The target is a CDI immunity protein domain-containing protein from Bacillota.

Target sequence: MQREFRLKDEDLLDLTHFPIQAVFNMVDDERFLKVINSVCEGVGFGEEYGACTFPGDLDEYDIANGDSFEGVEFVLYSGDEVIINYQTLYHYFKKMCEGYSKKYPNTIKRLEDSLNKFIELYNINR

Starting minibinder sequence: SKIDRVLVVIAREINKALARKGVELPFFGDKDELLKIAEENLGSSLKNLREIVEELERAGDDPDLDVPQELVREIRKQ

Computed backbone of the complex, before any changes:
């Protein structure tokens, strides 16, 4: 039985969001909860083919090199990249949490707590 | 993490340098493949790029880990 992707093409709000889809689809079920926690803490994470970066991951040398940004950055090492705002990230975060909790119903409360943490941390309009 | 951000910065500069030289990348090339292509196609000052990145990765969780500005400058010169 083939594993269904966390984010399908129809989940994308914009075709340029492909790097977001690719990075999150590389995350297996065993690492999913750890990645969700990183997102809720504003801490970037890496996968084999790309990475997610938050502004808090930047240092003074990043800023001096003109690499500062607002939002969240997704990069594939092959060159595709996109920066999105936190409201847009919430769209994907929510879809992935809903899908994961359907597959693993014992995680429902944990993921609801993560969604609420995300909403509060990033001041999401519901 | 800091190391993931450092790798993103380095990868972005490499991609720009390779594009200036007309070198195409595999659609889903991973980090190691990107570095190999860079060593094969960029100037002699970058012949040990994979060793440099491996050293950065060993420092990984050091909160003082910084983007190596001299490396970035060398890549930009390509």
């Amino acid at each position: 039985m083939q594993r269904e992707f966390r984010l399908k093409d129809e989940d994308l709000l914009d075709l340029t969001h492909f790097p977001i889809q690719a990075v999150f689809n590389m995350v297996d079920d065993e690492r999913f909860l750890k990645v969700i926690n990183s997102v809720c803490e504003g801490v970037g994470f890496g996968e084999e083919y790309g990475a997610c970066t938050f502004p808090g991951d930047l240092d003074e040398y990043d800023i001096a090199n003109g690499d500062s940004f607002e939002g969240v950055e997704f990069v594939l090492y092959s060159g595709d990249e996109v920066i999105i705002n936190y409201q847009t990230l919430y769209h994907y975060f929510k879809k992935m949490c809903e899908g994961y909790s359907k597959k693993y119903p014992n995680t429902i409360k944990r993921l609801e707590d993560s969604l609420n943490k995300f909403i509060e941390l990033y001041n999401i309009n519901r | 993490s800091k190391i993931d951000r450092v790798l993103v910065v380095i990868a972005r500069e490499i991609n720009k340098a390779l594009a200036r030289k007309g070198v195409e990348l595999p659609f889903f090339g991973d980090k190691d493949e990107l570095l190999k292509i860079a060593e094969e196609n960029l100037g002699s000052s970058l012949k040990n790029l994979r060793e440099i990145v491996e050293e950065l990765e060993r420092a990984g969780d050091d909160p003082d880990l910084d983007v190596p500005q001299e490396l970035v400058r060398e890549i930009r010169k390509q």

Nothing here was measured in the laboratory: all structures and effects on binding are computed predictions.

## Mutant 1: Lys31Thr

Binder Lys31, in helix 2, rests against target Tyr77. Our calculations indicate that Lys31Thr strongly disfavors complex formation, so the starting design is kept. The mutant cannot be placed reliably on the target, leaving its contacts unknown. Threonine may be too short to lie along the tyrosine ring.

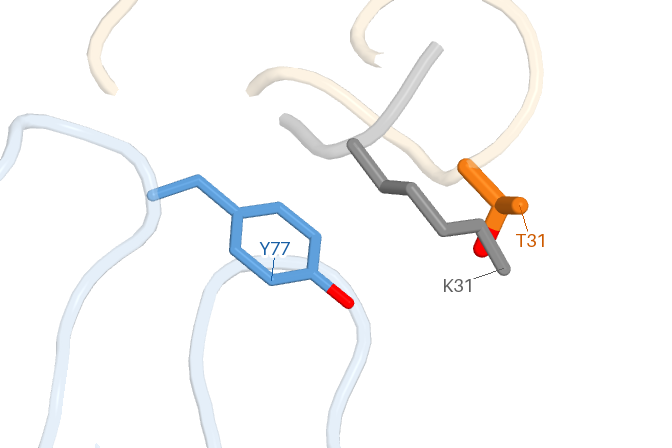
Lys31Thr beside target Tyr77, with the old side chain gray, the new one orange and the target blue. Here and below, any dashes link polar atoms that lie close in one sampled model; the text goes by what most predictions agree on, which may be fewer bonds.

## Mutant 2: Phe27Lys

Phe27, in a binder loop, touches target Phe18 and makes a backbone hydrogen bond to target Ser78. Phe27Lys is predicted to make binding stronger and becomes the best design so far. The hydrogen bond survives, the Phe18 contact goes, and binder Leu7 now meets target Tyr77. A flexible, polar side chain may suit this spot better than a ring.

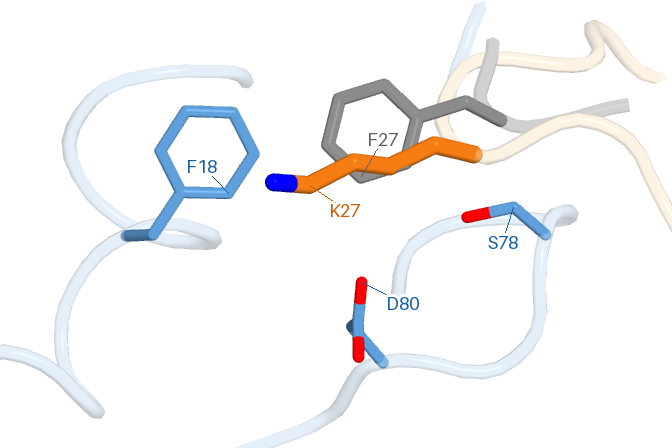
Phe27Lys with target Phe18, Ser78 and Asp80.

## Mutant 3: Asp30Ser

In the same loop, Asp30 lies against target Glu48 and Tyr49. Asp30Ser brings a predicted affinity gain and is carried forward. Serine keeps both contacts, although binder Leu7 loses target Tyr77. The likely benefit is the removal of a negative charge near the negative Glu48.

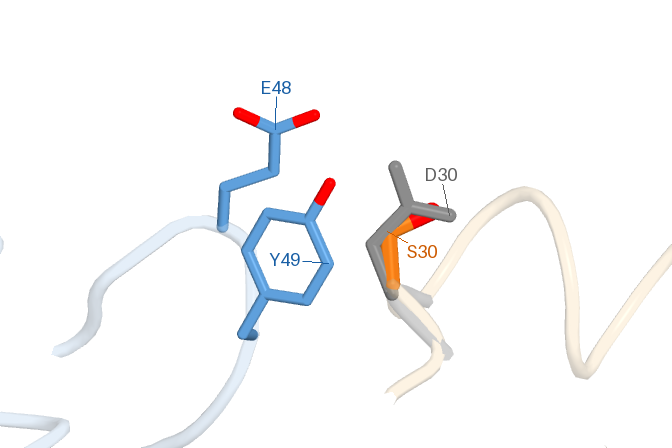
Asp30Ser with target Glu48 and Tyr49.

## Mutant 4: Asp4Glu

Binder Asp4, in helix 1, touches target Phe45 and hydrogen-bonds to the backbone of target Gly46. Asp4Glu is calculated to be about neutral toward complex formation and is not kept. The longer glutamate retains both interactions and also presses against target Gly46 and Ala51, but its extra flexibility may offset that.

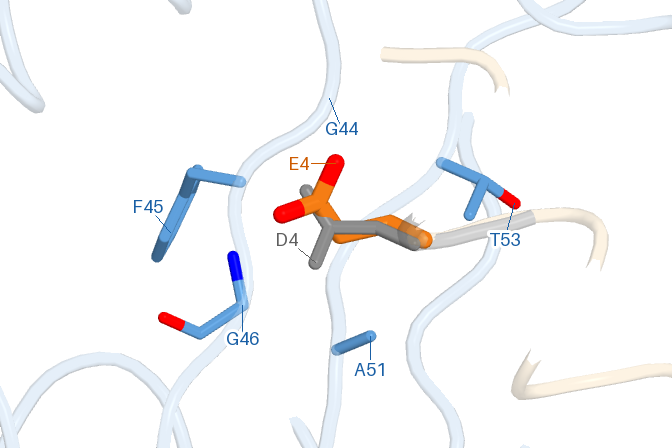
Asp4Glu with target Gly44, Phe45, Gly46, Ala51 and Thr53.

## Mutant 5: Gln69Trp

Gln69, in binder helix 4, leans on target Tyr61. Gln69Trp leaves predicted binding much the same, so glutamine stays. Tryptophan reaches target Asn65 as well as Tyr61. Meanwhile, binder Arg5 loses target Asp57, and target Asp59 loses both a hydrogen bond with binder Val67 and an unfavorable approach by binder Asp66. These changes may cancel.

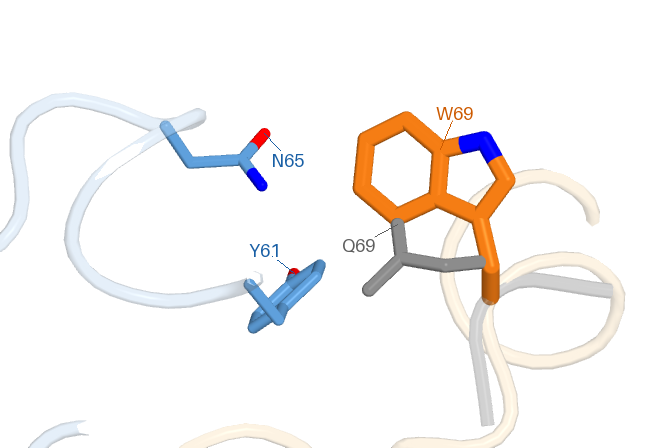
Gln69Trp with target Tyr61 and Asn65.

## Mutant 6: Ser1Tyr

The binder's Ser1 uses its backbone to hydrogen-bond with target Gly44 and Asp57. Ser1Tyr shows a predicted affinity loss and is dropped. Both bonds disappear, and tyrosine only grazes Asp57. Binder Arg5 also loses Asp57, and binder Val67 its bond to target Asp59. The bulky ring probably keeps the chain's end from settling into place.

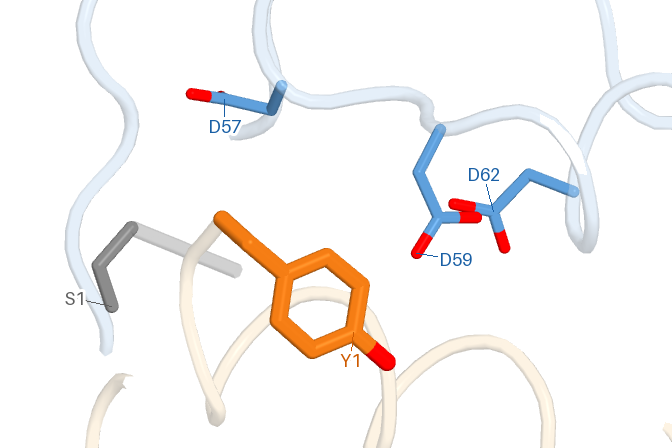
Ser1Tyr with target Asp57, Asp59 and Asp62, the old binder overlaid on the new pose.

## Mutant 7: Gly29Ile

Gly29, in the binder loop, only brushes target Tyr49, Tyr77 and Ser78. Our calculations indicate that Gly29Ile strongly favors complex formation, making Phe27Lys/Gly29Ile/Asp30Ser the best design so far. Isoleucine nestles against Tyr77 and Ser78, and binder Lys27 reaches target Phe18, while binder Ser30 and Lys31 release target Glu48. The branched hydrophobic side chain probably fills space that glycine left empty, and may also stiffen the loop.

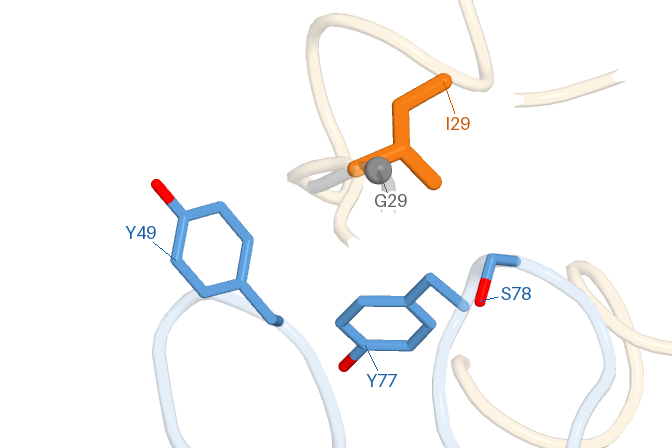
Gly29Ile with target Tyr49, Tyr77 and Ser78.

## Mutant 8: Ile75Lys

Binder Ile75, in helix 4, has no lasting contact with the target. Ile75Lys is predicted to weaken binding and is discarded. Lysine makes no lasting contact either, yet binder Lys2 engages target Gly56, Asp57 and Leu58, while binder Arg5 and Gln69 lose target Asp62 and Tyr61, respectively. Swapping a hydrophobic residue for a charged one may disturb the binder's own packing and shift the interface indirectly.

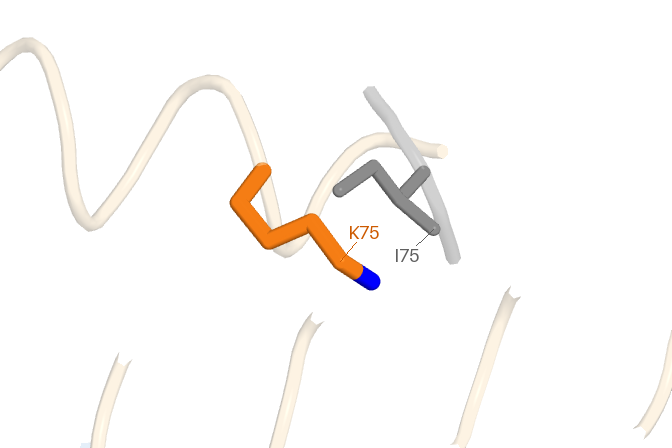
Ile75Lys, the old binder overlaid on the new pose, with no target residue near enough to draw.

## Mutant 9: Gln69Met

Binder Gln69 still sits against target Tyr61. Gln69Met gives about the same predicted affinity as the best design so far and is not adopted. Methionine makes the same contact, suggesting that Tyr61 accepts polar and hydrophobic neighbors alike.

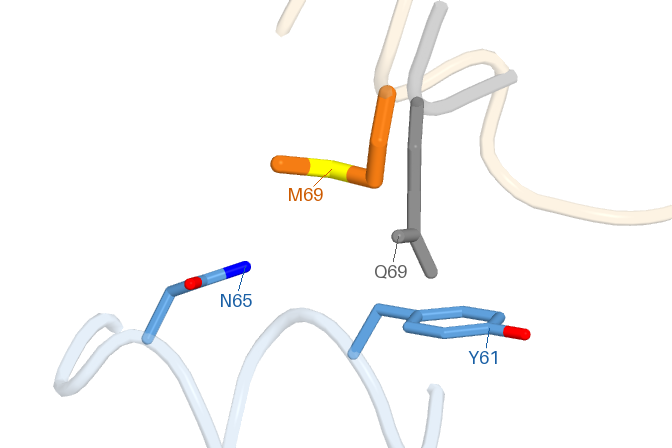
Gln69Met with target Tyr61 and Asn65.

## Mutant 10: Arg5Ser

Arg5, in binder helix 1, touches target Thr53, Asp57 and Leu58 and forms a salt bridge with target Asp62. Arg5Ser is computed to be roughly neutral toward complex formation, and arginine stays. Serine keeps Leu58 and hydrogen-bonds to Asp57, while binder Asp66 no longer crowds target Asp59. The new bond and reduced repulsion may compensate for the lost salt bridge.

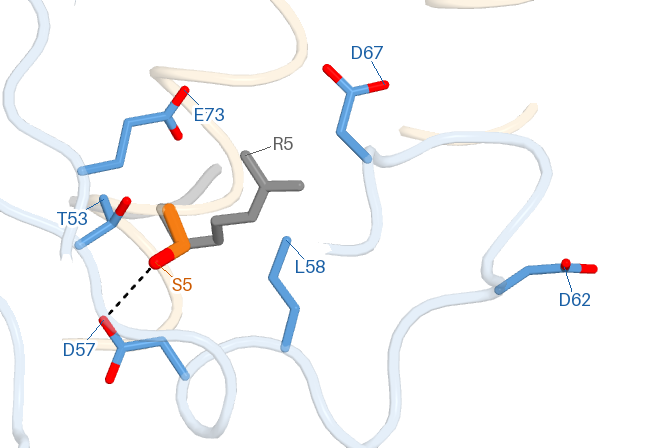
Arg5Ser with target Thr53, Asp57, Leu58, Asp62, Asp67 and Glu73.

## Mutant 11: Ile29Trp

Binder Ile29 contacts target Tyr77 and Ser78. Ile29Trp is predicted to make binding much weaker and is rejected. Tryptophan keeps only Ser78, and binder Leu25 and Lys27 lose target Ser78 and Phe18, respectively. Binder Phe28 gains target Leu76, and the loop returns to target Glu48. The large ring apparently cannot fit where isoleucine does, forcing the loop to rearrange.

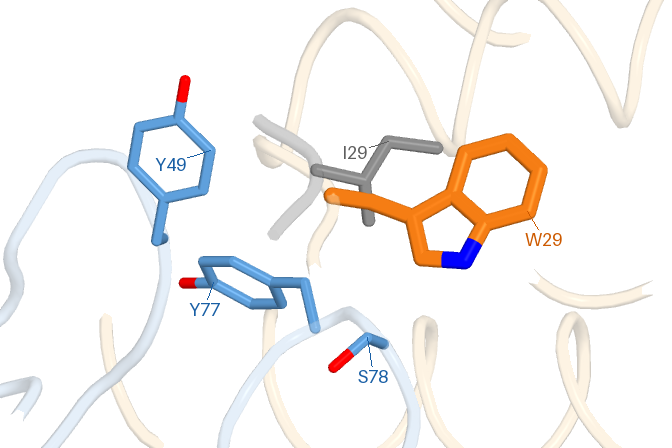
Ile29Trp with target Tyr49, Tyr77 and Ser78.

## Mutant 12: Ile29Met

Ile29Met puts an unbranched side chain where the binder's isoleucine meets target Tyr77 and Ser78. Predicted affinity falls, so isoleucine remains. Methionine loses Tyr77, and the surrounding contacts change just as they do with tryptophan. Hydrophobicity alone seems insufficient here, and the compact, branched shape probably matters.

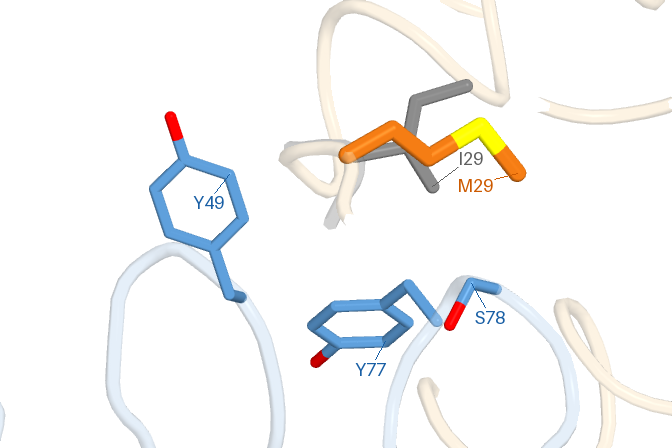
Ile29Met with target Tyr49, Tyr77 and Ser78.

## Mutant 13: Phe28Asn

Phe28, in the binder loop, sits among target Phe18, Ala22 and Tyr49. Our calculations indicate that Phe28Asn disfavors complex formation, and it is set aside. Asparagine merely skims Tyr49, and binder Lys27 also loses Phe18. Contacts gained elsewhere with target Thr53 and Glu48 apparently cannot replace a ring covering this hydrophobic patch.

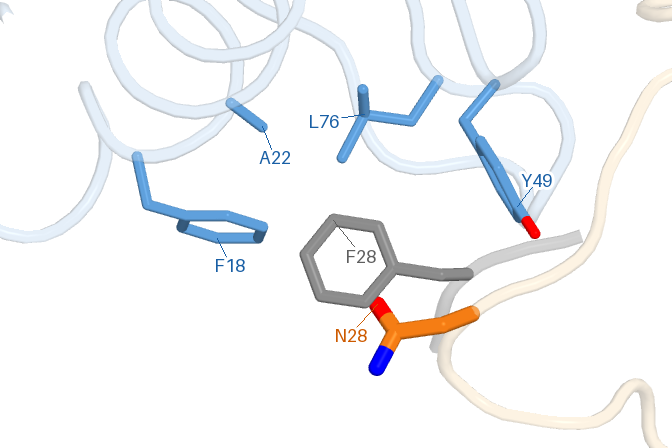
Phe28Asn with target Phe18, Ala22, Tyr49 and Leu76.

## Mutant 14: Leu7Asn

Binder Leu7, in helix 1, makes only glancing contact with target Tyr77. Leu7Asn makes no clear difference to predicted binding and is not kept. Asparagine is similarly peripheral, which probably explains the tolerance, although binder Arg5 gains a hydrogen bond to target Thr53.

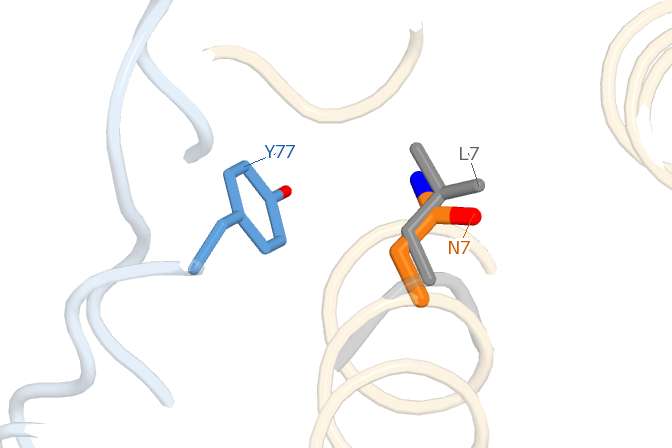
Leu7Asn with target Tyr77.

## Mutant 15: Asp4Glu

Asp4Glu recurs, now with Ile29 in place, where binder Asp4 still touches target Phe45 and bonds to the backbone of target Gly46. Predicted affinity is about level, so aspartate stays. Glutamate contacts target Phe45, Gly46 and Ala51 but this time lacks the hydrogen bond. Again, extra reach seems to offer no net benefit.

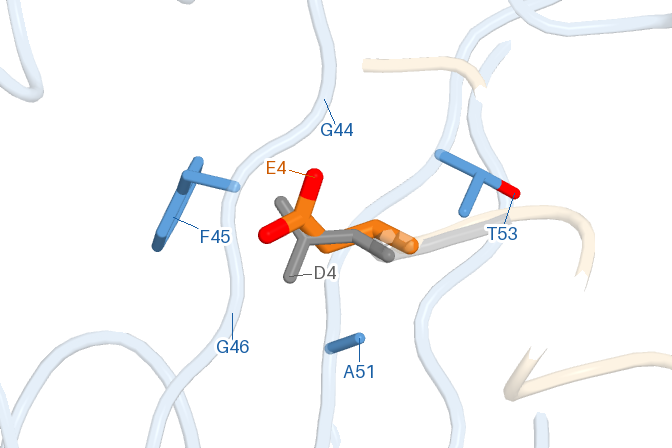
Asp4Glu with target Gly44, Phe45, Gly46, Ala51 and Thr53.

## Mutant 16: Lys27Gln

Binder Lys27 lies against target Phe18, its backbone hydrogen-bonded to target Ser78. Lys27Gln is calculated to be about neutral toward complex formation, and lysine is retained. Glutamine preserves both interactions, suggesting that a flexible, polar side chain matters more here than a positive charge.

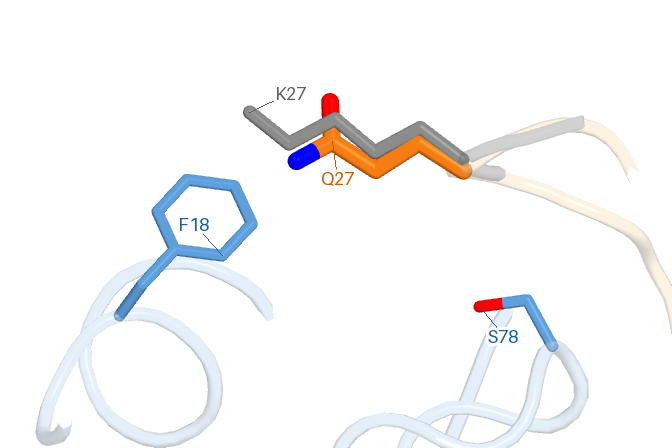
Lys27Gln with target Phe18 and Ser78.

## What the predictions favor

The best design overall is Phe27Lys/Gly29Ile/Asp30Ser, predicted to bind far better than the starting design, with a confidently modelled interface.

Final sequence: SKIDRVLVVIAREINKALARKGVELPKFISKDELLKIAEENLGSSLKNLREIVEELERAGDDPDLDVPQELVREIRKQ

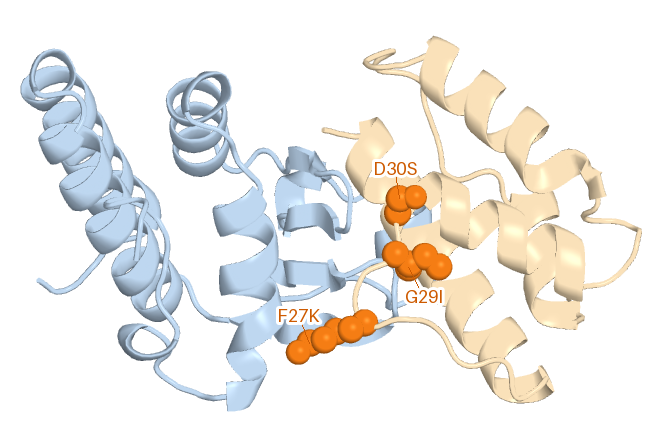
The final complex, with the target pale blue, the binder pale orange and the mutated side chains as orange spheres.

The predictions favor a binder loop fitted closely to the target's aromatic residues. That means compact, branched isoleucine at position 29 against target Tyr77 and Ser78, phenylalanine at 28 over target Phe18, Ala22 and Tyr49, and a long lysine at 31 beside Tyr77. They also favor uncharged serine at 30 and a flexible, polar residue at 27, whose backbone bonds to Ser78.

Outside this loop, they favor small serine at binder position 1 and hydrophobic isoleucine at 75. Helix 1 adds hydrophobic contacts from Val8 and Ala11, salt bridges from Arg12 to target Glu73 and Glu81, and hydrogen bonds from Asn15, though no mutant tests these. Binder positions 4, 5, 7 and 69 tolerate the mutations tried without predicted gain, even when contacts are added.

The predictions argue against a bulky ring at binder position 1, phenylalanine at 27, a small polar residue at 28, glycine or a longer side chain than isoleucine at 29, a negative charge at 30, threonine at 31 and lysine at 75.